Side-chain swaps in a nanobody against a Burkholderia DUF416 protein

The starting design is a 119-residue nanobody (VHH), modelled against helices and neighbouring loops of its target, a DUF416 family protein from Burkholderia.

Target sequence: MTTVIERKENLARELATLDLASQLKFSAWCCFALVGESSVFDFLSRYSDLSASDIHARIVKGLDGVWEGDEAGADFSDLNILEWDVDEINVRDDAAAQGALDLLAALSFLSKWARAHSTSDLANCAEQVINRVDYLETFGILRADIEFPVEQEIRVQEEFIDDLRSGRVCVGDKVECQGRLLRLGCP

Starting design: EVQLVESGGGLVQAGGSLRLSCAASGFTFRSYSDYWYRQAPGKQRVVVASINSVGTTRYSNSVKGRFTISRDNAKNTVYLQMNSLKPEDTAVYYCARKEQVGGSLLEHWGQGTQVTVSS

Computed backbone of the complex, before any changes:
Amino acid sequence: MTTVIERKENLARELATLDLASQLKFSAWCCFALVGESSVFDFLSRYSDLSASDIHARIVKGLDGVWEGDEAGADFSDLNILEWDVDEINVRDDAAAQGALDLLAALSFLSKWARAHSTSDLANCAEQVINRVDYLETFGILRADIEFPVEQEIRVQEEFIDDLRSGRVCVGDKVECQGRLLRLGCP
Amino acid sequence: EVQLVESGGGLVQAGGSLRLSCAASGFTFRSYSDYWYRQAPGKQRVVVASINSVGTTRYSNSVKGRFTISRDNAKNTVYLQMNSLKPEDTAVYYCARKEQVGGSLLEHWGQGTQVTVSS
């Protein structure tokens, strides 16, 4: 049995076995999972002078850079998508708002990891994808025919680390990841 | 703080039935899902059933059709009805409640109850 804390500690230890290039790909891959829901970007645009598509394109550009080994891609301060006050957002009634919080938290942990390379920050980045899947499951949004979506996401992350360790990761994995939450039934 | 206490485990012959209970105490502020996990000797803990905040149930393929998860909100209790038990169902069974709290998961775990199925 693995608690959230114990799982994150185990994940941080496994990530520490990867070289920096693989850690960069893993961090970008986690964040790419959270950019596929258009409603998230519609929500974010309410707090920005940028359109939803411009916010999406800017985030994807940074993540593409991180995927290719450019740590400067982890700097999102130019977006001015500032301060999420969880108390101002009713996450029970606004799946897009919660998805936006999960994405921004993942980007924040990616930025923090890029400065200090602590794999605990990278494990926290990955945890935001698990949080998103768990939210969607808890509120009955995911397809009913999926066997344990949260456990599936945990396995997908472990398998991706194995693929990175063995050199089996390619640009197709980046593209496929961007739609994987939609394939669970997320609107 | 939420506390979970399992009961109903024991020794049963193959083909028999048991009903596990998980009594939750304390107040849960947010929406949550309840889970039953099991851990066989020398094996990793695995999920066998879940019920989410809107009542949707999920089962592992190994127990589908034999086990039923249910929840009585008035008693704040989650049940696992286990029918047609097999020796491979022998494990410690744990209930867990996972709730969404401000952008993080909050997990509560019970202490576990032993189920032993003799052949």

Residues are numbered sequentially along each chain, not by an antibody scheme. In the binder's CDR1, S31 and S33 hydrogen-bond to target R92 and T138 respectively. In CDR2, N52 and S53 meet the helix end around target T138, while R58 reaches target E137 and the loop beyond. Framework residues, including Y37, V47 and N61, face target E147, F148 and E151, and CDR3 lies along target N131, D134 and Y135.

All structures and changes in binding here are computed, not measured. Each step makes one swap in the baseline, meaning the best binder design so far.

Would swapping N to D at position 52 make the nanobody bind any differently from the baseline?

Result: Yes, it is predicted to bind more weakly. Binder N52 hydrogen-bonds to the backbone of target E137 and rests against T138. The variant has no reliable pose, so the reason is an inference: aspartate lacks the amide's hydrogen-bond donor and brings negative charge close to an acidic residue. N52 stays.

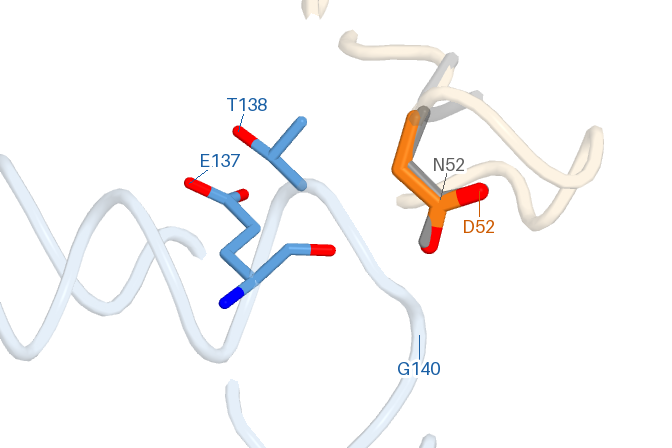
N to D at position 52, with the old side chain gray, the new one orange, and target E137, T138 and G140 blue. Here and below, any dashes link polar atoms that lie close in one sampled model; some don't hold up in repeat predictions, and the text doesn't count them.

If we swap R to N at position 58, do we lose predicted affinity?

Result: Yes, predicted affinity falls. Binder R58 forms a salt bridge with target E137, lies against F148 and P149, and hydrogen-bonds to the backbone of R143, A144 and I146. With asparagine, the binder cannot be placed with confidence. A short, neutral side chain probably cannot span helix and loop, and the swap is dropped.

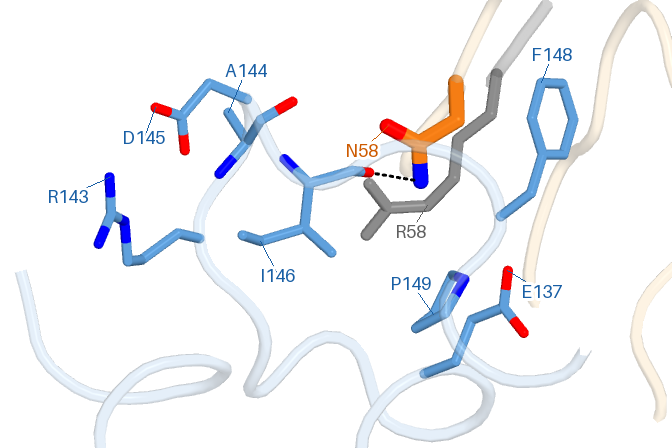
R to N at position 58, with target E137, R143, A144, I146 and F148.

Does swapping K to R at position 98 improve complementarity with the target?

Result: Yes, predicted binding improves greatly. In CDR3, K98 only grazes target E151, whereas R98 forms a salt bridge with it. Both are positive, so the gain likely comes from arginine's longer reach and its flat guanidinium group, which pairs well with a carboxylate. R98 joins the baseline.

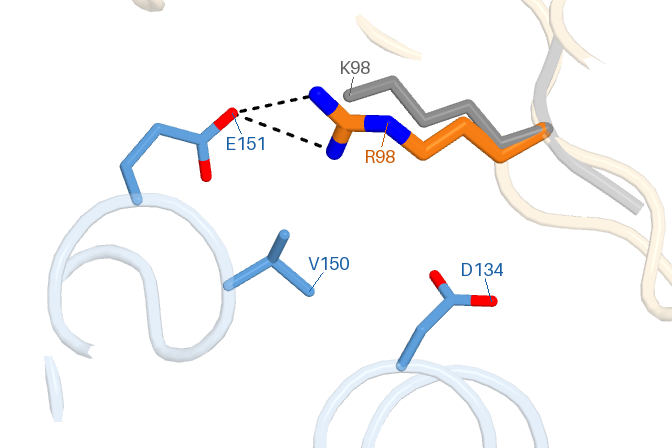
K to R at position 98, with target D134, V150 and E151.

How does swapping R to H at position 58 alter recognition of the target?

Result: Predicted recognition worsens sharply, and no dependable pose emerges. Histidine is shorter than arginine and mostly uncharged, so it probably replaces neither the salt bridge to target E137 nor the bonds to the R143 and I146 backbone. The baseline is unchanged.

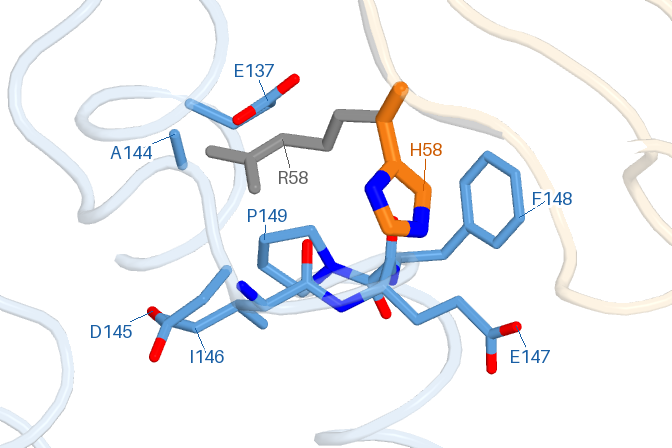
R to H at position 58, laid onto the earlier design's pose, with target E137, I146, F148 and P149.

Suppose N to H at position 52 were introduced. What would happen to binding?

Result: It is predicted to weaken greatly. Asparagine fits against target T138 while bonding to the E137 backbone, but the histidine variant's placement is uncertain. Its ring may be too bulky or wrongly angled. Together with the aspartate result, this suggests a site suited to a small, neutral donor, and N52 is kept.

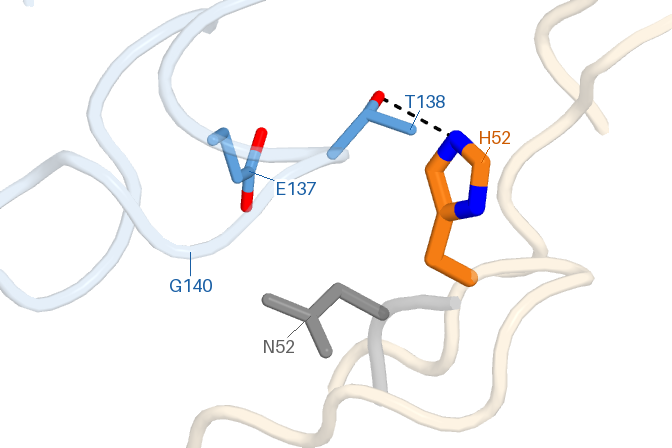
N to H at position 52, with target E137, T138 and G140.

Would swapping R to S at position 58 change how the nanobody binds?

Result: Yes, it is expected to bind far more weakly, and the model settles on no clear arrangement. Serine can form hydrogen bonds, but is presumably too short to reach the target loop backbone or cover F148 and P149 as arginine does. The swap is discarded.

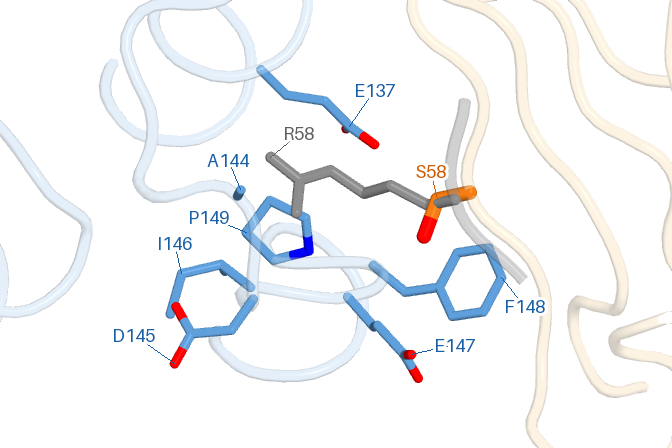
R to S at position 58, with target E137, I146, F148 and P149.

If we swap S to A at position 53, does it cost predicted affinity?

Result: No, predicted affinity rises. The serine hydroxyl's hydrogen bond to the target T138 backbone disappears, but alanine keeps the backbone-to-backbone bond and the packing with T138. Neighbouring binder V54 now meets target F139. A methyl group may suit this partly nonpolar spot better than a hydroxyl that must shed water. A53 is carried forward with R98.

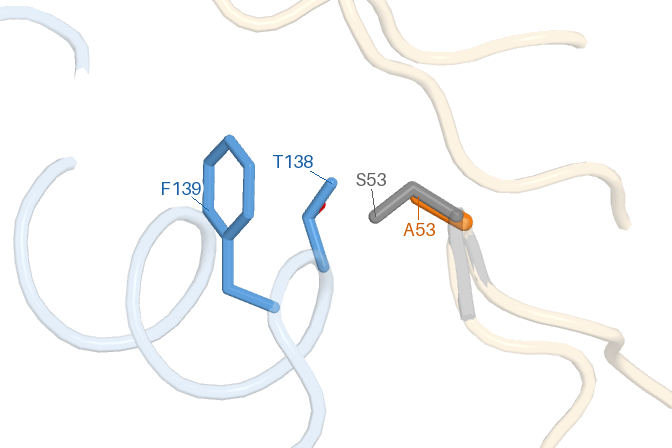
S to A at position 53, with target T138 and F139.

Does swapping R to K at position 58 give a better fit to the target?

Result: No, predicted binding worsens. Lysine keeps the salt bridge to target E137 and the bond to the I146 backbone, but loses R143 and P149. Nearby, binder K64 gains a salt bridge to target E147 as binder N61 loses its hydrogen bonds there. Charge alone seems unable to replace arginine's broad, hydrogen-bonding head, so R58 remains.

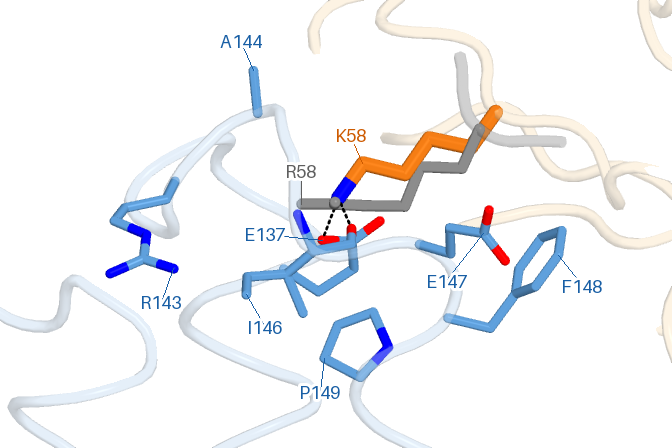
R to K at position 58, with target E137, R143, I146, E147 and P149.

How does swapping V to F at position 54 affect recognition of the target?

Result: Modelled recognition becomes much worse. V54, in CDR2, sits against target F139, and phenylalanine leaves the binder without a trustworthy pose. Although aromatic rings can stack, there may be no room for another at this helix end. Valine is retained.

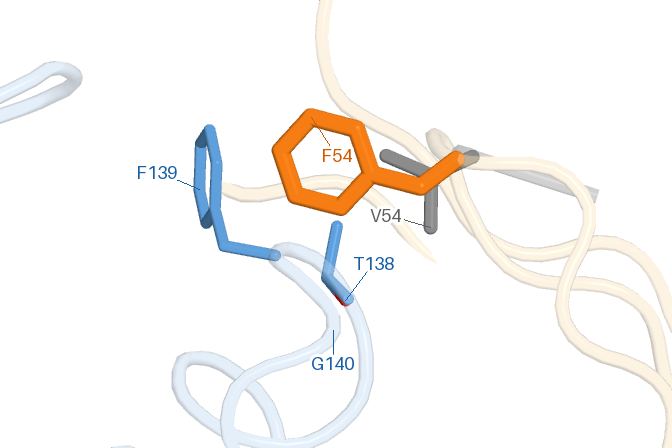
V to F at position 54, with target T138, F139 and G140.

Suppose the binder carried R to V at position 58. How would binding respond?

Result: It is predicted to weaken greatly. Valine touches target E147 and F148, but the E137 salt bridge and the bonds to the loop backbone vanish. Binder Y35 and K64 pick up target E137 and E147 respectively, while binder V54 and N61 lose contacts. Nonpolar packing apparently cannot replace arginine's polar network, and the baseline stands.

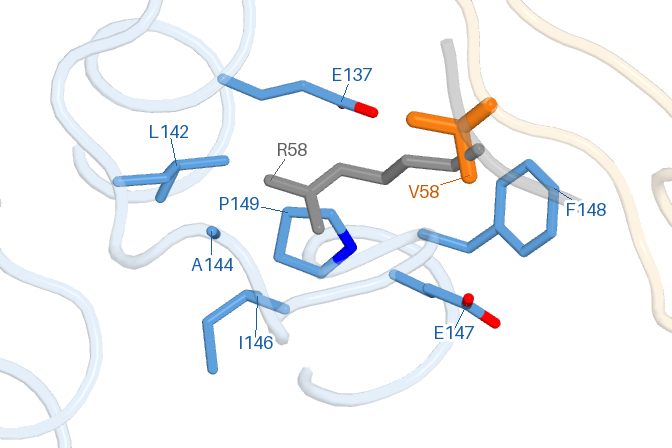
R to V at position 58, with target E137, I146, E147 and F148.

Would swapping D to M at position 34 leave the nanobody binding any differently?

Result: Yes, it is predicted to bind more strongly. Neither side chain at this CDR1 position makes lasting contact with the target. Elsewhere, binder S31 and Y32 gain contacts with target R92, and binder N52 bonds to the target G140 backbone. Binder S31, Y37 and S50 let go of target F139, E151 and F148 respectively. These mixed changes do not clearly explain the gain, though methionine might help shape CDR1 from within. M34 enters the baseline.

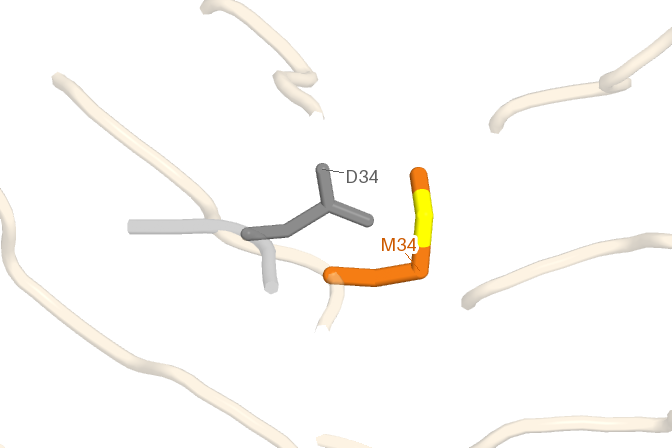
D to M at position 34, with no target residue close enough to draw.

If we swap R to Y at position 58, do we give up predicted affinity?

Result: Yes, predicted affinity falls steeply. Tyrosine leans on target I146 without arginine's salt bridge or hydrogen bonds. The binder shifts, and its Y32, N52 and A53 lose contacts with target R92, G140 and T138 respectively. This suggests that R58, which stays, helps position the wider interface.

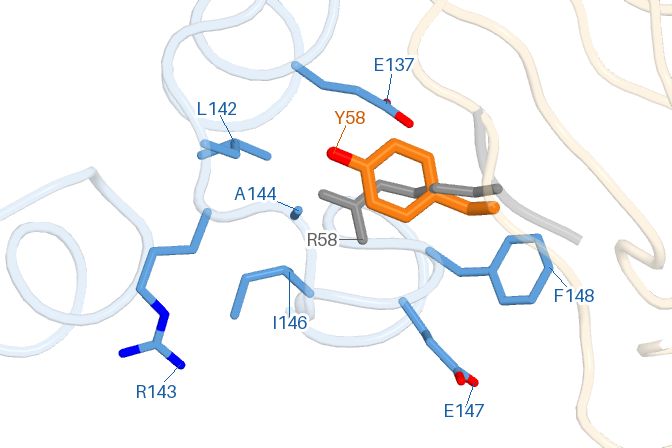
R to Y at position 58, with target E137, R143, I146 and F148.

Does swapping Q to Y at position 100 make the surfaces more complementary?

Result: No, computed binding is far worse. Q100 in CDR3 touches target N131 and bonds to its backbone, and tyrosine extends the contact to target I130 and D134. However, binder G103 loses its bond to target N131, binder L105 leaves target I130, and binder N52 releases target G140. The ring may gain its own contacts by displacing the rest of CDR3. Q100 is kept.

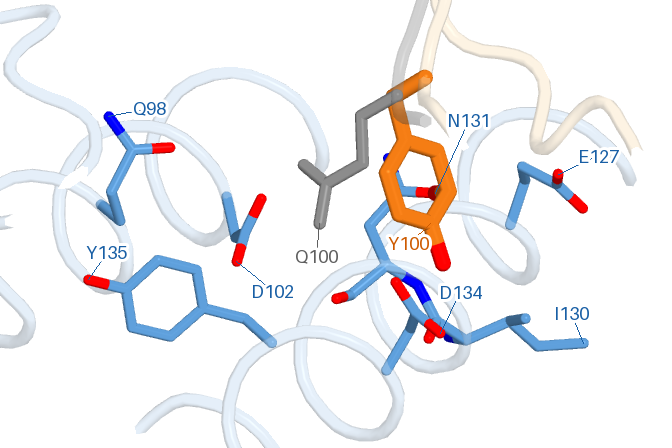
Q to Y at position 100, with target I130, N131, D134 and Y135.

How does swapping H to R at position 108 change the way the binder recognises the target?

Result: Predicted recognition is essentially unchanged. Neither residue at this CDR3 position engages the target consistently, so the added charge probably finds no partner. The baseline keeps H108.

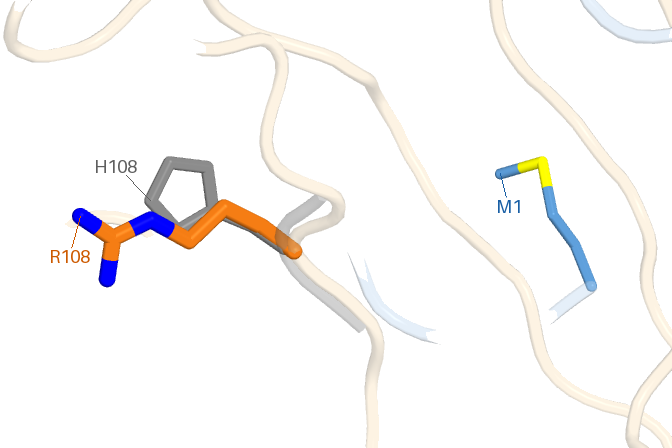
H to R at position 108, with target M1.

Suppose R to W at position 58 were introduced. What would become of binding?

Result: It is expected to weaken drastically, with no well-defined pose. Tryptophan offers a large surface but cannot form arginine's salt bridge with target E137, and its rigid rings probably fit poorly along the backbone of R143 and I146. The swap is not adopted.

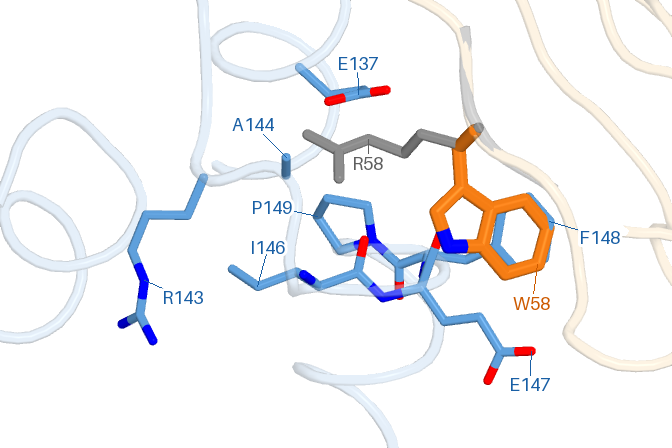
R to W at position 58, laid onto the earlier design's pose, with target E137, R143, I146 and F148.

Would swapping Y to W at position 35 make any difference to binding?

Result: Yes, predicted binding is much weaker. Y35 in CDR1 brushes target D134 and E137, while tryptophan brushes only D134. Binder R58 gains contacts with target A144 and E147, but binder N52 and L106 lose target G140 and V4 respectively. The contacts do not explain so large a drop, though the bigger ring may crowd its neighbours. Y35 stays.

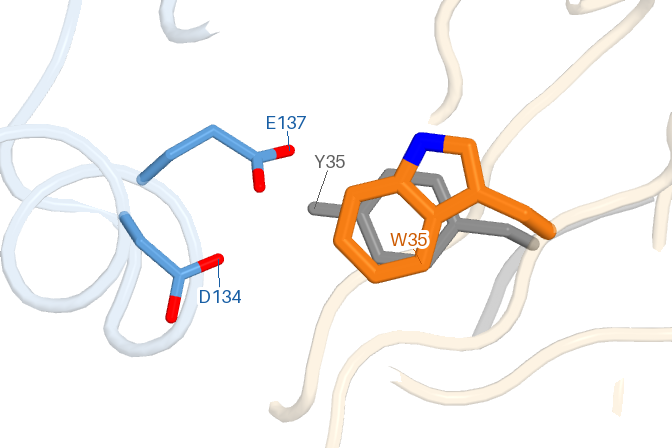
Y to W at position 35, with target D134 and E137.

The best design overall combines K to R at position 98, S to A at position 53 and D to M at position 34. It is predicted to bind far better than the start, with a confidently modelled interface.

Final design: EVQLVESGGGLVQAGGSLRLSCAASGFTFRSYSMYWYRQAPGKQRVVVASINAVGTTRYSNSVKGRFTISRDNAKNTVYLQMNSLKPEDTAVYYCARREQVGGSLLEHWGQGTQVTVSS

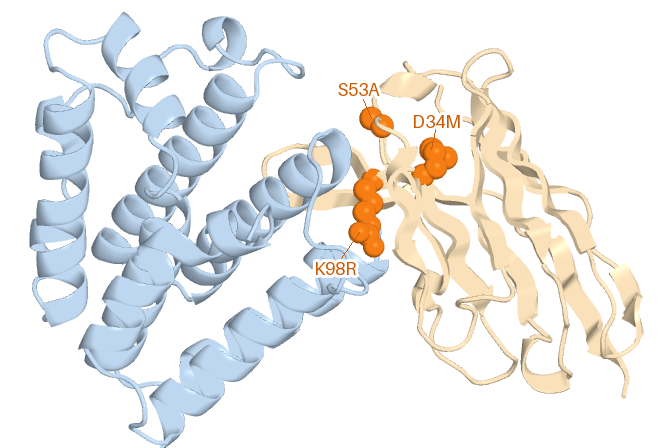
The whole final complex, with the target pale blue, the binder pale orange and the side chains that differ from the start as orange spheres.

Against this target, the predictions favor arginines facing the glutamates. Binder R58 pairs with target E137, bonds to the loop backbone and covers F148 and P149. Every replacement tried fares worse, even lysine. Binder R98 likewise forms a salt bridge with target E151 where lysine does not.

Around target T138 and F139, the predictions favor compact CDR2 side chains: a neutral amide at 52, alanine at 53 and valine over phenylalanine at 54. Binder V47 and S60 lie against target F148, while binder Q100, G103 and L105 hydrogen-bond to target N131, and the leucine adds nonpolar packing. Methionine is preferred to aspartate at binder position 34, apparently indirectly, and histidine and arginine serve about equally at 108. The predictions argue against replacing R58, placing an acid at 52, or introducing larger rings at binder positions 35, 52, 54 and 100, even where the new side chain itself touches more of the target.